# Editing a minibinder against a bacterial flavodoxin-like domain-containing protein

Target sequence: MAADCTMRFVISTLHIIYASTSGHTEYVVGVLKDFLSKKVPGLAVEVQTAESAKPGDLLRGDVLILASGTWNIAGTEGQMNPHMYEYLLKEAKDMDLSGKKVGIIALGDSRYYYTSRAGEHLRNYVQSHGGSVLGVPLTVINEPYGQEERVEKWGEKFFNQLSDL

Starting minibinder: MDIENFDTEDAKEFLDEFEEELKELRRKGASNEEITELYDKYLDDYIKGAHLNGLQDGIQDDYNRLEDLRMEFYYGDYKEEV

Predicted complex (target, then binder):
Amino acid sequence: MAADCTMRFVISTLHIIYASTSGHTEYVVGVLKDFLSKKVPGLAVEVQTAESAKPGDLLRGDVLILASGTWNIAGTEGQMNPHMYEYLLKEAKDMDLSGKKVGIIALGDSRYYYTSRAGEHLRNYVQSHGGSVLGVPLTVINEPYGQEERVEKWGEKFFNQLSDL
Amino acid sequence: MDIENFDTEDAKEFLDEFEEELKELRRKGASNEEITELYDKYLDDYIKGAHLNGLQDGIQDDYNRLEDLRMEFYYGDYKEEV
Repeated sequence: MAADCTMRFVISTLHIIYASTSGHTEYVVGVLKDFLSKKVPGLAVEVQTAESAKPGDLLRGDVLILASGTWNIAGTEGQMNPHMYEYLLKEAKDMDLSGKKVGIIALGDSRYYYTSRAGEHLRNYVQSHGGSVLGVPLTVINEPYGQEERVEKWGEKFFNQLSDL
Repeated sequence: MDIENFDTEDAKEFLDEFEEELKELRRKGASNEEITELYDKYLDDYIKGAHLNGLQDGIQDDYNRLEDLRMEFYYGDYKEEV
């Protein structure tokens, strides 16, 4: 596939908002950013934590990625990271994502019944706020060290589908 | 699948069943939503079976293949093994 002869770079900025407590989600996002930055010259990959994000930041970039691990929050098992929960379900509870295309990255630990349920919660937020989930979610179960090729393969598929927009 | 007696051989057979069901969905012209629903069902059973039988560390490659199969069928990249 020759990427040099088409000027279909309608997507110039990919914005990533993530929440990471153990560093695993941050690592996955870092692998993805490094891969896409090298693979796609001219693509700006922006990375921001949910803790630092404002509701309007969900509209940044031509495409958004939301990334979160799966956590238990008071009375609810299998929820998104507490910072992502606070950001999306409280601070951004009224945000309108009409027209926004959003990729999803979910991490989980198979020692828990609701291993990667964060992906479902992220999808529900995006769709209930008028956005569109782009592609298949990336699900990374357990240790991300050693799974870098899977993250990169996902990133390539995710970006390639953008050329069809 | 019998999640009460789930072991590492069952995990491989279960993965084969998933793959065959994906091929059938493709043959029937199923939507990406149907592919995702099938994946969700299988992943849930994998997680429950592994949890009940203490296999979480022993089937990491199976989790990874489950994800890869979903991605391959979703994007139309699946190539049948010889």

All structures and binding outcomes here come from computation, and none has been measured.

## 1. L43F

The parent is the best design so far, for now the starting sequence. What does L43F, in its second helix, do?

Prediction: Binding is unchanged. The binder's Leu43 only grazes target Ser116 and Ile141, and phenylalanine grazes just Ser116. The position seems too peripheral for a larger hydrophobic side chain to help, and the edit is dropped.

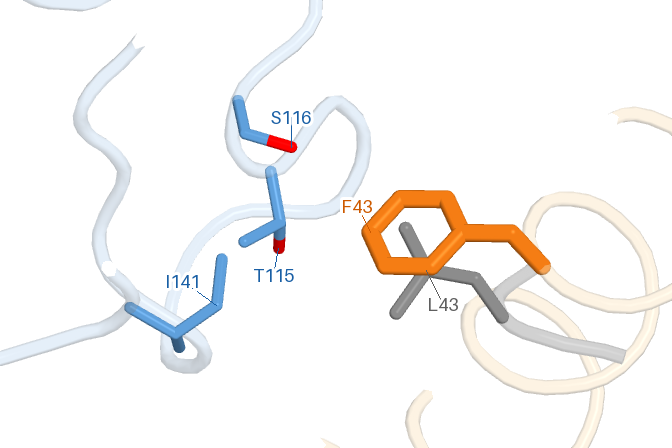
L43F beside target Thr115, Ser116 and Ile141, with the old side chain gray, the new one orange and target residues blue. Throughout, dashed lines are the polar contacts of just the one model drawn; the text counts only contacts that most of the models share.

## 2. Y75F

How does the variant with Y75F, in the binder's third helix, compare?

Prediction: It ranks worse. The binder's Tyr75 hydrogen-bonds to target Gln161 and the Val136 backbone, and packs against Val136, Lys157 and Gln161. Phenylalanine keeps only the Lys157 contact, and the salt bridge from binder Glu72 to target Lys153 also goes. The hydroxyl probably holds the ring in place, so Tyr75 stays.

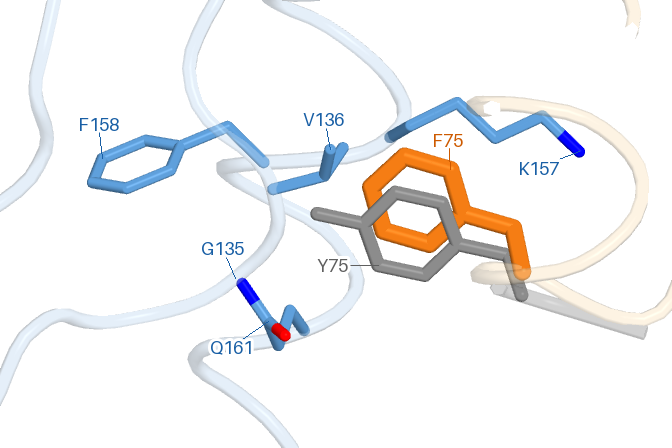
Y75F with target Val136, Lys157 and Gln161.

## 3. E67D and R70H

What follows from combining E67D and R70H in the third helix?

Prediction: Binding is improved, and this variant becomes the parent. The binder's Glu67 lies against target Thr139 and Arg150, which the shorter aspartate hardly reaches. His70 keeps Arg70's packing on target Val136 but gives up its hydrogen bond to the Pro137 backbone.

Elsewhere, binder Gln60 gains packing on target Ile141, and binder Tyr63 packs against and hydrogen-bonds to target Thr115. Shorter side chains may let the helix settle differently, though this comparison cannot separate the edits.

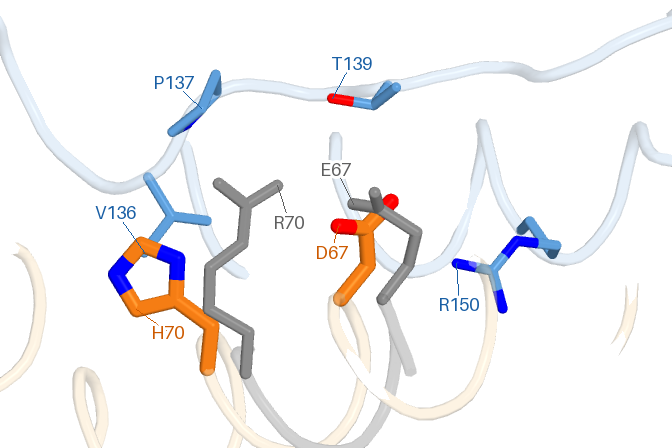
E67D and R70H with target Val136, Pro137, Thr139 and Arg150.

## 4. K48E

Does reversing a charge in the second helix with K48E matter?

Prediction: The variant ranks level with the parent. Lysine and glutamate alike merely brush target Tyr113, which suggests that neither charge has much to do here. Lys48 remains.

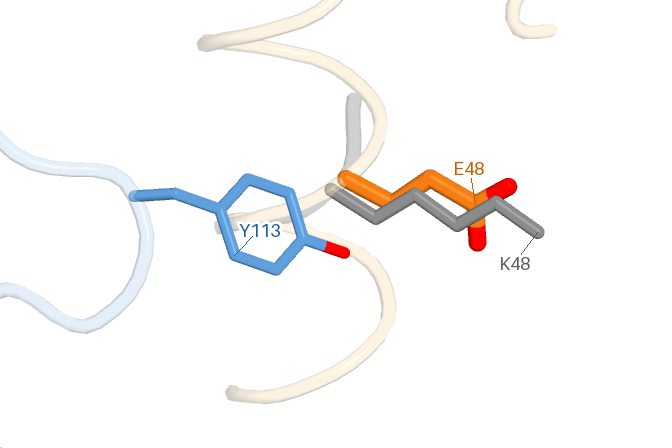
K48E beside target Tyr113.

## 5. D67E

What happens when D67E restores the original glutamate?

Prediction: Binding is essentially unchanged, and the parent keeps Asp67. Glutamate reaches farther, forming a salt bridge with target Arg150, packing on Thr139 and hydrogen-bonding to its backbone. Meanwhile, binder Gln60 loses its packing on target Ile141. Since this variant differs from the start only by R70H, the histidine probably accounts for the gain in variant 3.

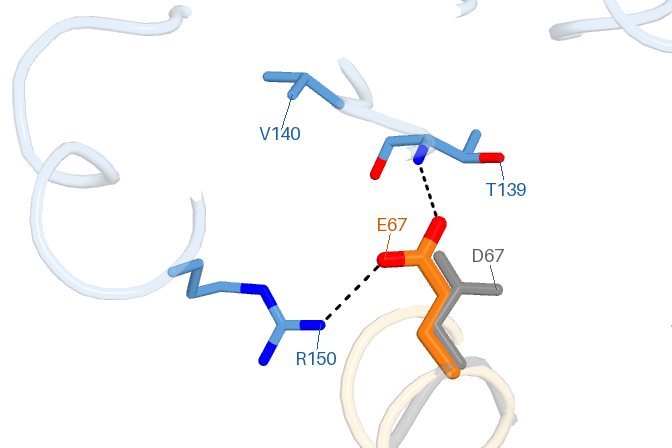
D67E with target Thr139 and Arg150.

## 6. Y74N

How does the design respond to Y74N, late in the third helix?

Prediction: Binding is sharply reduced. The binder's Tyr74 rests on target Gly135 and Val136, where a broad ring can cover glycine's exposed backbone and valine's methyl groups. Small, polar asparagine probably cannot replace that surface. The variant yields no reliable bound structure, so its contacts are unknown. Tyr74 is retained.

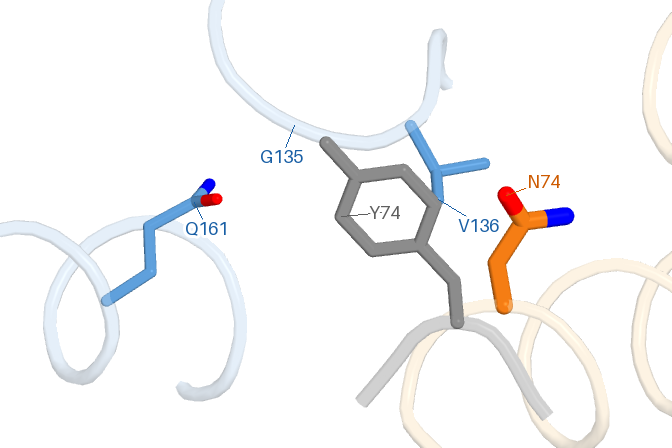
Y74N with target Gly135, Val136 and Gln161.

## 7. Q60K and M71K

Where does adding lysines to the third helix, through Q60K and M71K, leave the design?

Prediction: It ranks far worse, and neither edit is kept. The binder's Gln60 hydrogen-bonds to target Asn142 and the Ile141 backbone, whereas Lys60 only packs against Ile141 and Gln147. Binder Met71 nestles among target Val136, Lys153, Trp154 and Lys157, but Lys71 retains just Val136.

Methionine suits a site lined by tryptophan and the hydrocarbon stems of lysines, whose charges could repel another lysine. Either edit, or both, could be responsible.

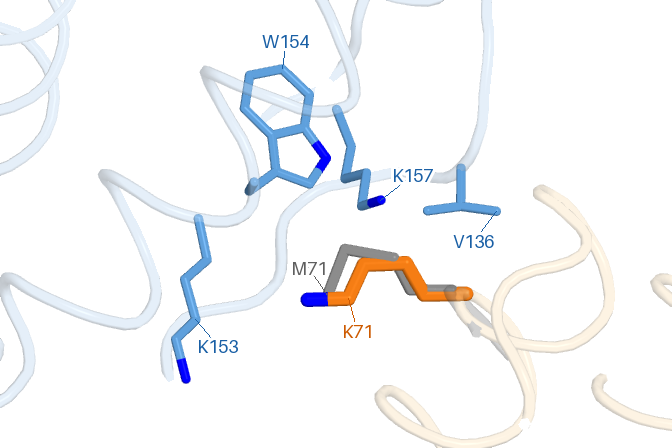
M71K with target Val136, Lys153, Trp154 and Lys157.

## 8. I47L

What is the effect of moving a side-chain branch in the second helix with I47L?

Prediction: The variant ranks better and is the new parent. The binder's Ile47 packs on target Tyr113, while leucine only skims Thr115, so its own contacts do not explain the gain.

Its neighbors rearrange, however. Binder His51 gains a hydrogen bond to target Thr115, and binder Tyr63 moves its hydrogen bond from Thr115 to Ser116 and packs on Thr139. Leucine may make room for this, and it generally suits helices better than isoleucine.

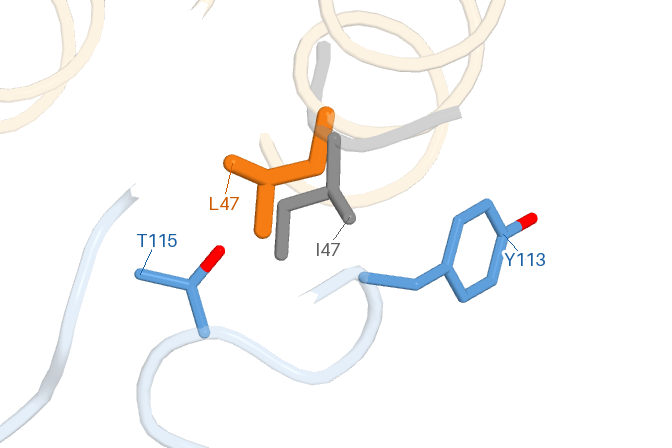
I47L with target Tyr113 and Thr115.

## 9. K48R and Q56K

How do K48R in the second helix and Q56K in the third fare together?

Prediction: Binding falls far below the parent's, and both are discarded. The binder's Arg48 packs against and hydrogen-bonds to target Tyr113, which lysine scarcely meets. Gln56 lightly touches target Ser110 and Arg111, while Lys56 finds no stable partner. Binder His51 also loses its bond to target Thr115. Repulsion between Lys56 and Arg111 is plausible, but neither edit is tested alone.

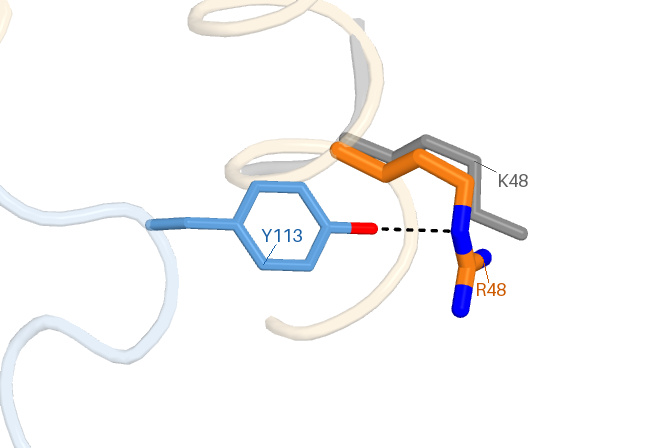
K48R beside target Tyr113.

## 10. D67E and D68Y

What comes of pairing D67E with D68Y in the third helix?

Prediction: This variant ranks worse, so the parent stands. The binder's Glu67 packs on target Thr139, but replacing Asp68 removes a salt bridge to target Arg150, and the tyrosine only grazes Lys153. Binder Glu72 gains a salt bridge to target Lys157, while the His51 bond to target Thr115 disappears. D67E was neutral in an earlier parent, making the lost charge at 68 the likelier cause.

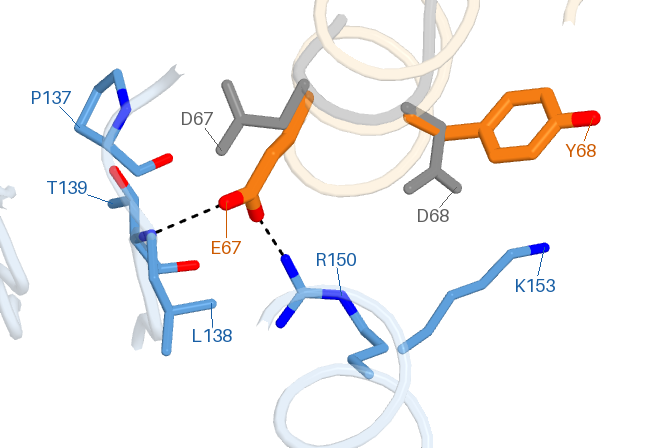
D67E and D68Y with target Thr139, Arg150 and Lys153.

## 11. K48V and N64E

What do K48V in the second helix and N64E in the third do jointly?

Prediction: Binding is greatly reduced, and neither carries forward. The binder's Val48 packs on target Tyr113. Glu64 still lies against target Arg150 but lacks Asn64's hydrogen bond to it. New salt bridges, from binder Asp44 to target Arg117 and binder Asp67 to Arg150, do not compensate. The missing hydrogen bond or valine's poor fit to helices could contribute, but the contacts leave so large a drop unexplained.

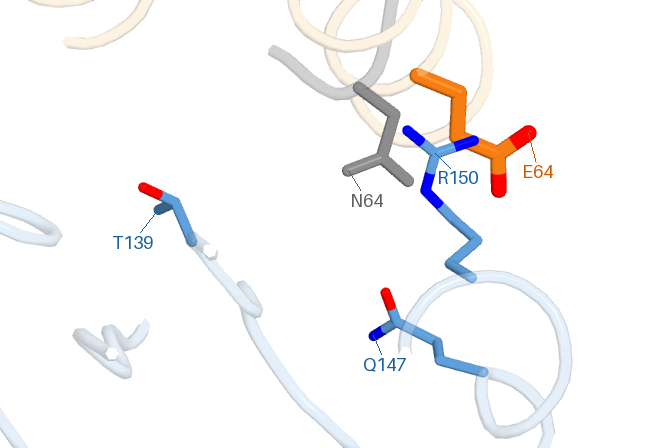
N64E with target Thr139, Gln147 and Arg150.

## 12. Q56S and I59F

How does a variant with Q56S and I59F, early in the third helix, rank?

Prediction: It ranks worse and is set aside. The binder's Ser56 loses glutamine's light touch on target Ser110 and Arg111. Phe59 packs on Ser110 just as isoleucine does, finding no new partner for its bulk. Binder His51 loses its bond to target Thr115, so one or both edits may disturb the fit against this loop.

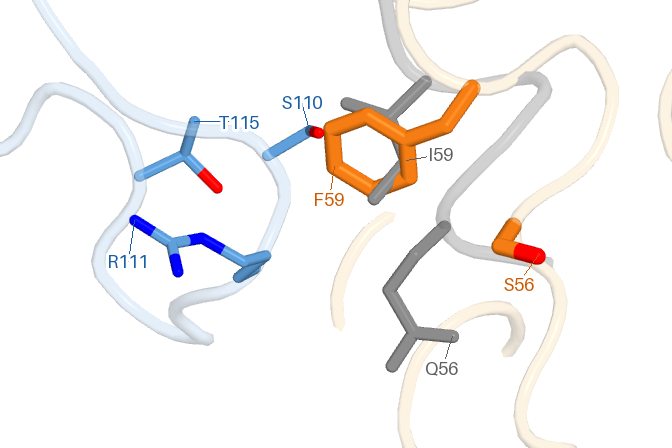
Q56S and I59F with target Ser110, Arg111 and Thr115.

## 13. H51Y

What does exchanging rings in the second helix with H51Y do?

Prediction: Binding is reduced. The binder's His51 packs on target Tyr112 and Tyr113 and hydrogen-bonds to Thr115 and the Tyr112 backbone. Tyrosine keeps the packing and adds Arg111, but makes neither bond. Binder Gln60 and Tyr63 also lose their bonds to target Asn142 and Ser116. Histidine's compact ring and polar nitrogens seem better matched to this loop, and it stays.

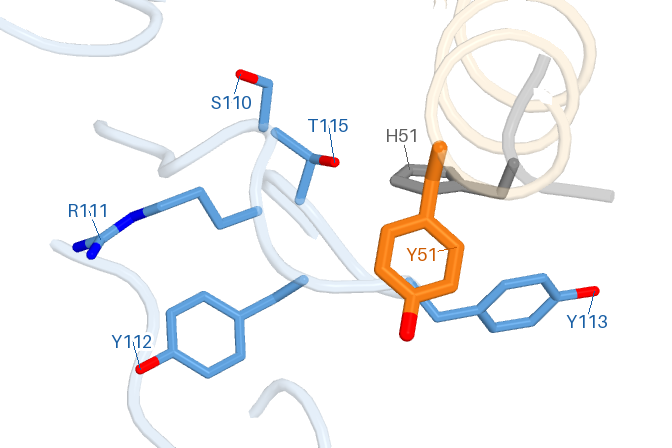
H51Y with target Arg111, Tyr112, Tyr113 and Thr115.

## 14. D67S

Does removing a charge from the third helix with D67S change anything?

Prediction: The ranking is about the same, and Asp67 remains. The binder's Ser67 hydrogen-bonds to target Thr139, where aspartate makes only glancing contact. With aspartate, glutamate and serine all performing similarly, this position appears to need neither a negative charge nor a particular bond.

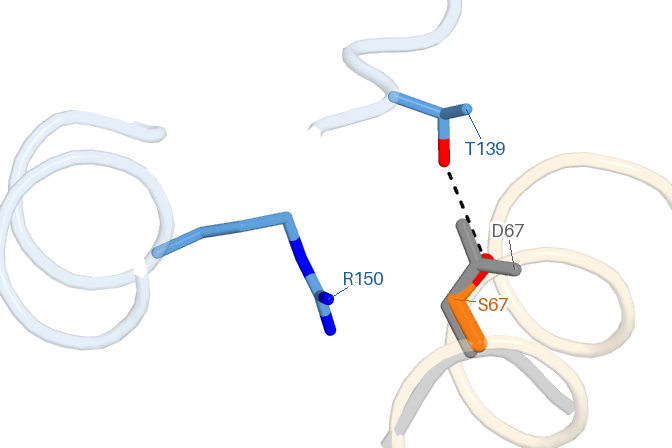
D67S with target Thr139 and Arg150.

## 15. I59S and Y63N

What results from the smaller, polar side chains of I59S and Y63N in the third helix?

Prediction: The variant ranks worse and is not adopted. The binder's Ser59 gives up isoleucine's packing on target Ser110 and just brushes Asn142. Binder Tyr63 spans target Ser116, Thr139 and Ile141 and hydrogen-bonds to Ser116, while asparagine reaches only Ile141. Binder His51 loses its hydrogen bonds too. Lost packing is a likely cause, though each edit's share is unknown.

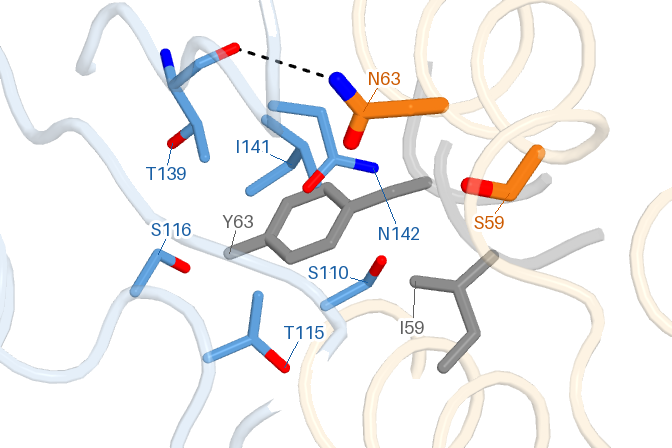
I59S and Y63N with target Ser110, Ser116, Thr139, Ile141 and Asn142.

## 16. H51Y and Y74M

What happens when H51Y is joined by Y74M?

Prediction: Binding is reduced by a wide margin, and the parent is kept. The binder's Tyr51 again packs on target Arg111, Tyr112 and Tyr113 without histidine's hydrogen bonds. Met74 touches target Val136 but leaves Gly135, and the binder shifts on the target. H51Y alone costs less, so Y74M probably adds to the loss. Together with Y74N, this suggests that position 74 needs a flat ring as well as hydrophobicity.

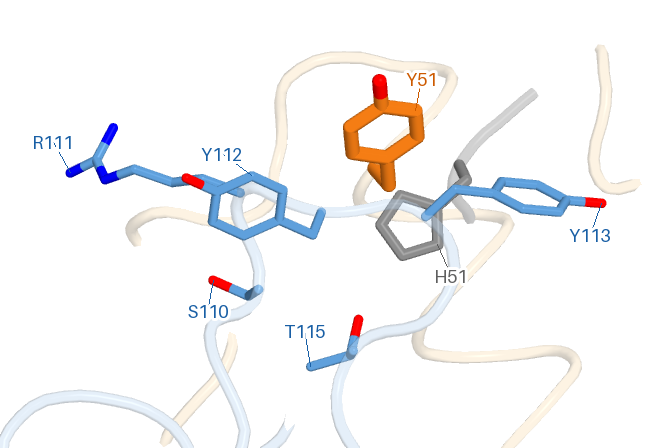
H51Y with target Arg111, Tyr112, Tyr113 and Thr115.

## 17. N64D

How does adding a negative charge to the third helix with N64D play out?

Prediction: It ranks worse, and Asn64 stays. The binder's Asp64 forms a salt bridge with target Arg150 in place of asparagine's hydrogen bond and packing. Farther away, binder His51 loses its bonds to target Tyr112 and Thr115, and binder Ile59 leaves target Ser110. An acid here may pull the binder out of its preferred position, or crowd its own Asp67 and Asp68 with like charge.

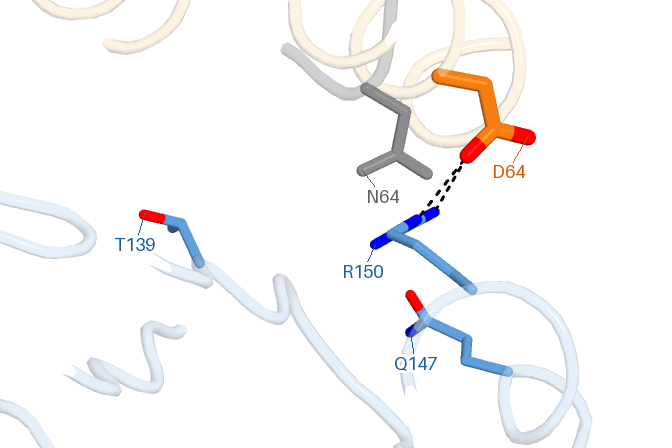
N64D with target Thr139, Gln147 and Arg150.

## What this target wants from a binder

The best design is variant 8, carrying I47L, E67D and R70H. It ranks far better than the start, and its interface is predicted with confidence.

Final sequence: MDIENFDTEDAKEFLDEFEEELKELRRKGASNEEITELYDKYLDDYLKGAHLNGLQDGIQDDYNRLDDLHMEFYYGDYKEEV

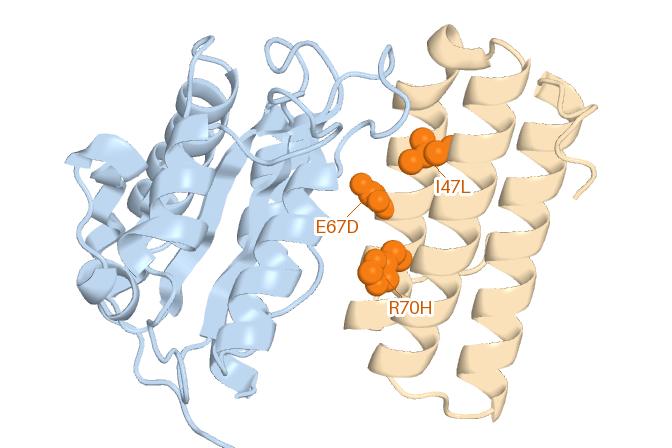
The final complex, with the target pale blue, the binder pale orange and side chains that differ from the start as orange spheres.

Around target Gly135, Val136 and the nearby helix, the predictions favor an aromatic ring at binder position 74, tyrosine with its hydroxyl at 75, and compact histidine at 70. Methionine at 71 fits against target Trp154, though it is only changed as part of a pair.

Along the target's Ser110 to Ser116 loop, they favor binder His51 for its hydrogen bonds and leucine over isoleucine at 47. Paired edits give weaker support for keeping binder Ile59 on that loop, Gln60 by target Asn142, and Tyr63 across target Ser116, Thr139 and Ile141.

Binder Asp68, Glu72 and Asp77 complement target Arg150, Lys153 and Lys157 in the model, although the latter two acids are never edited. Neutral asparagine is preferred at binder position 64, while 43 and 67 tolerate the single edits tried.

The predictions argue against removing the binder's rings at 74 and 75, putting an acid at 64 and, less certainly, placing lysines near the target's positive charges. A new salt bridge or hydrogen bond does not by itself improve predicted binding, and it can come at the expense of contacts elsewhere.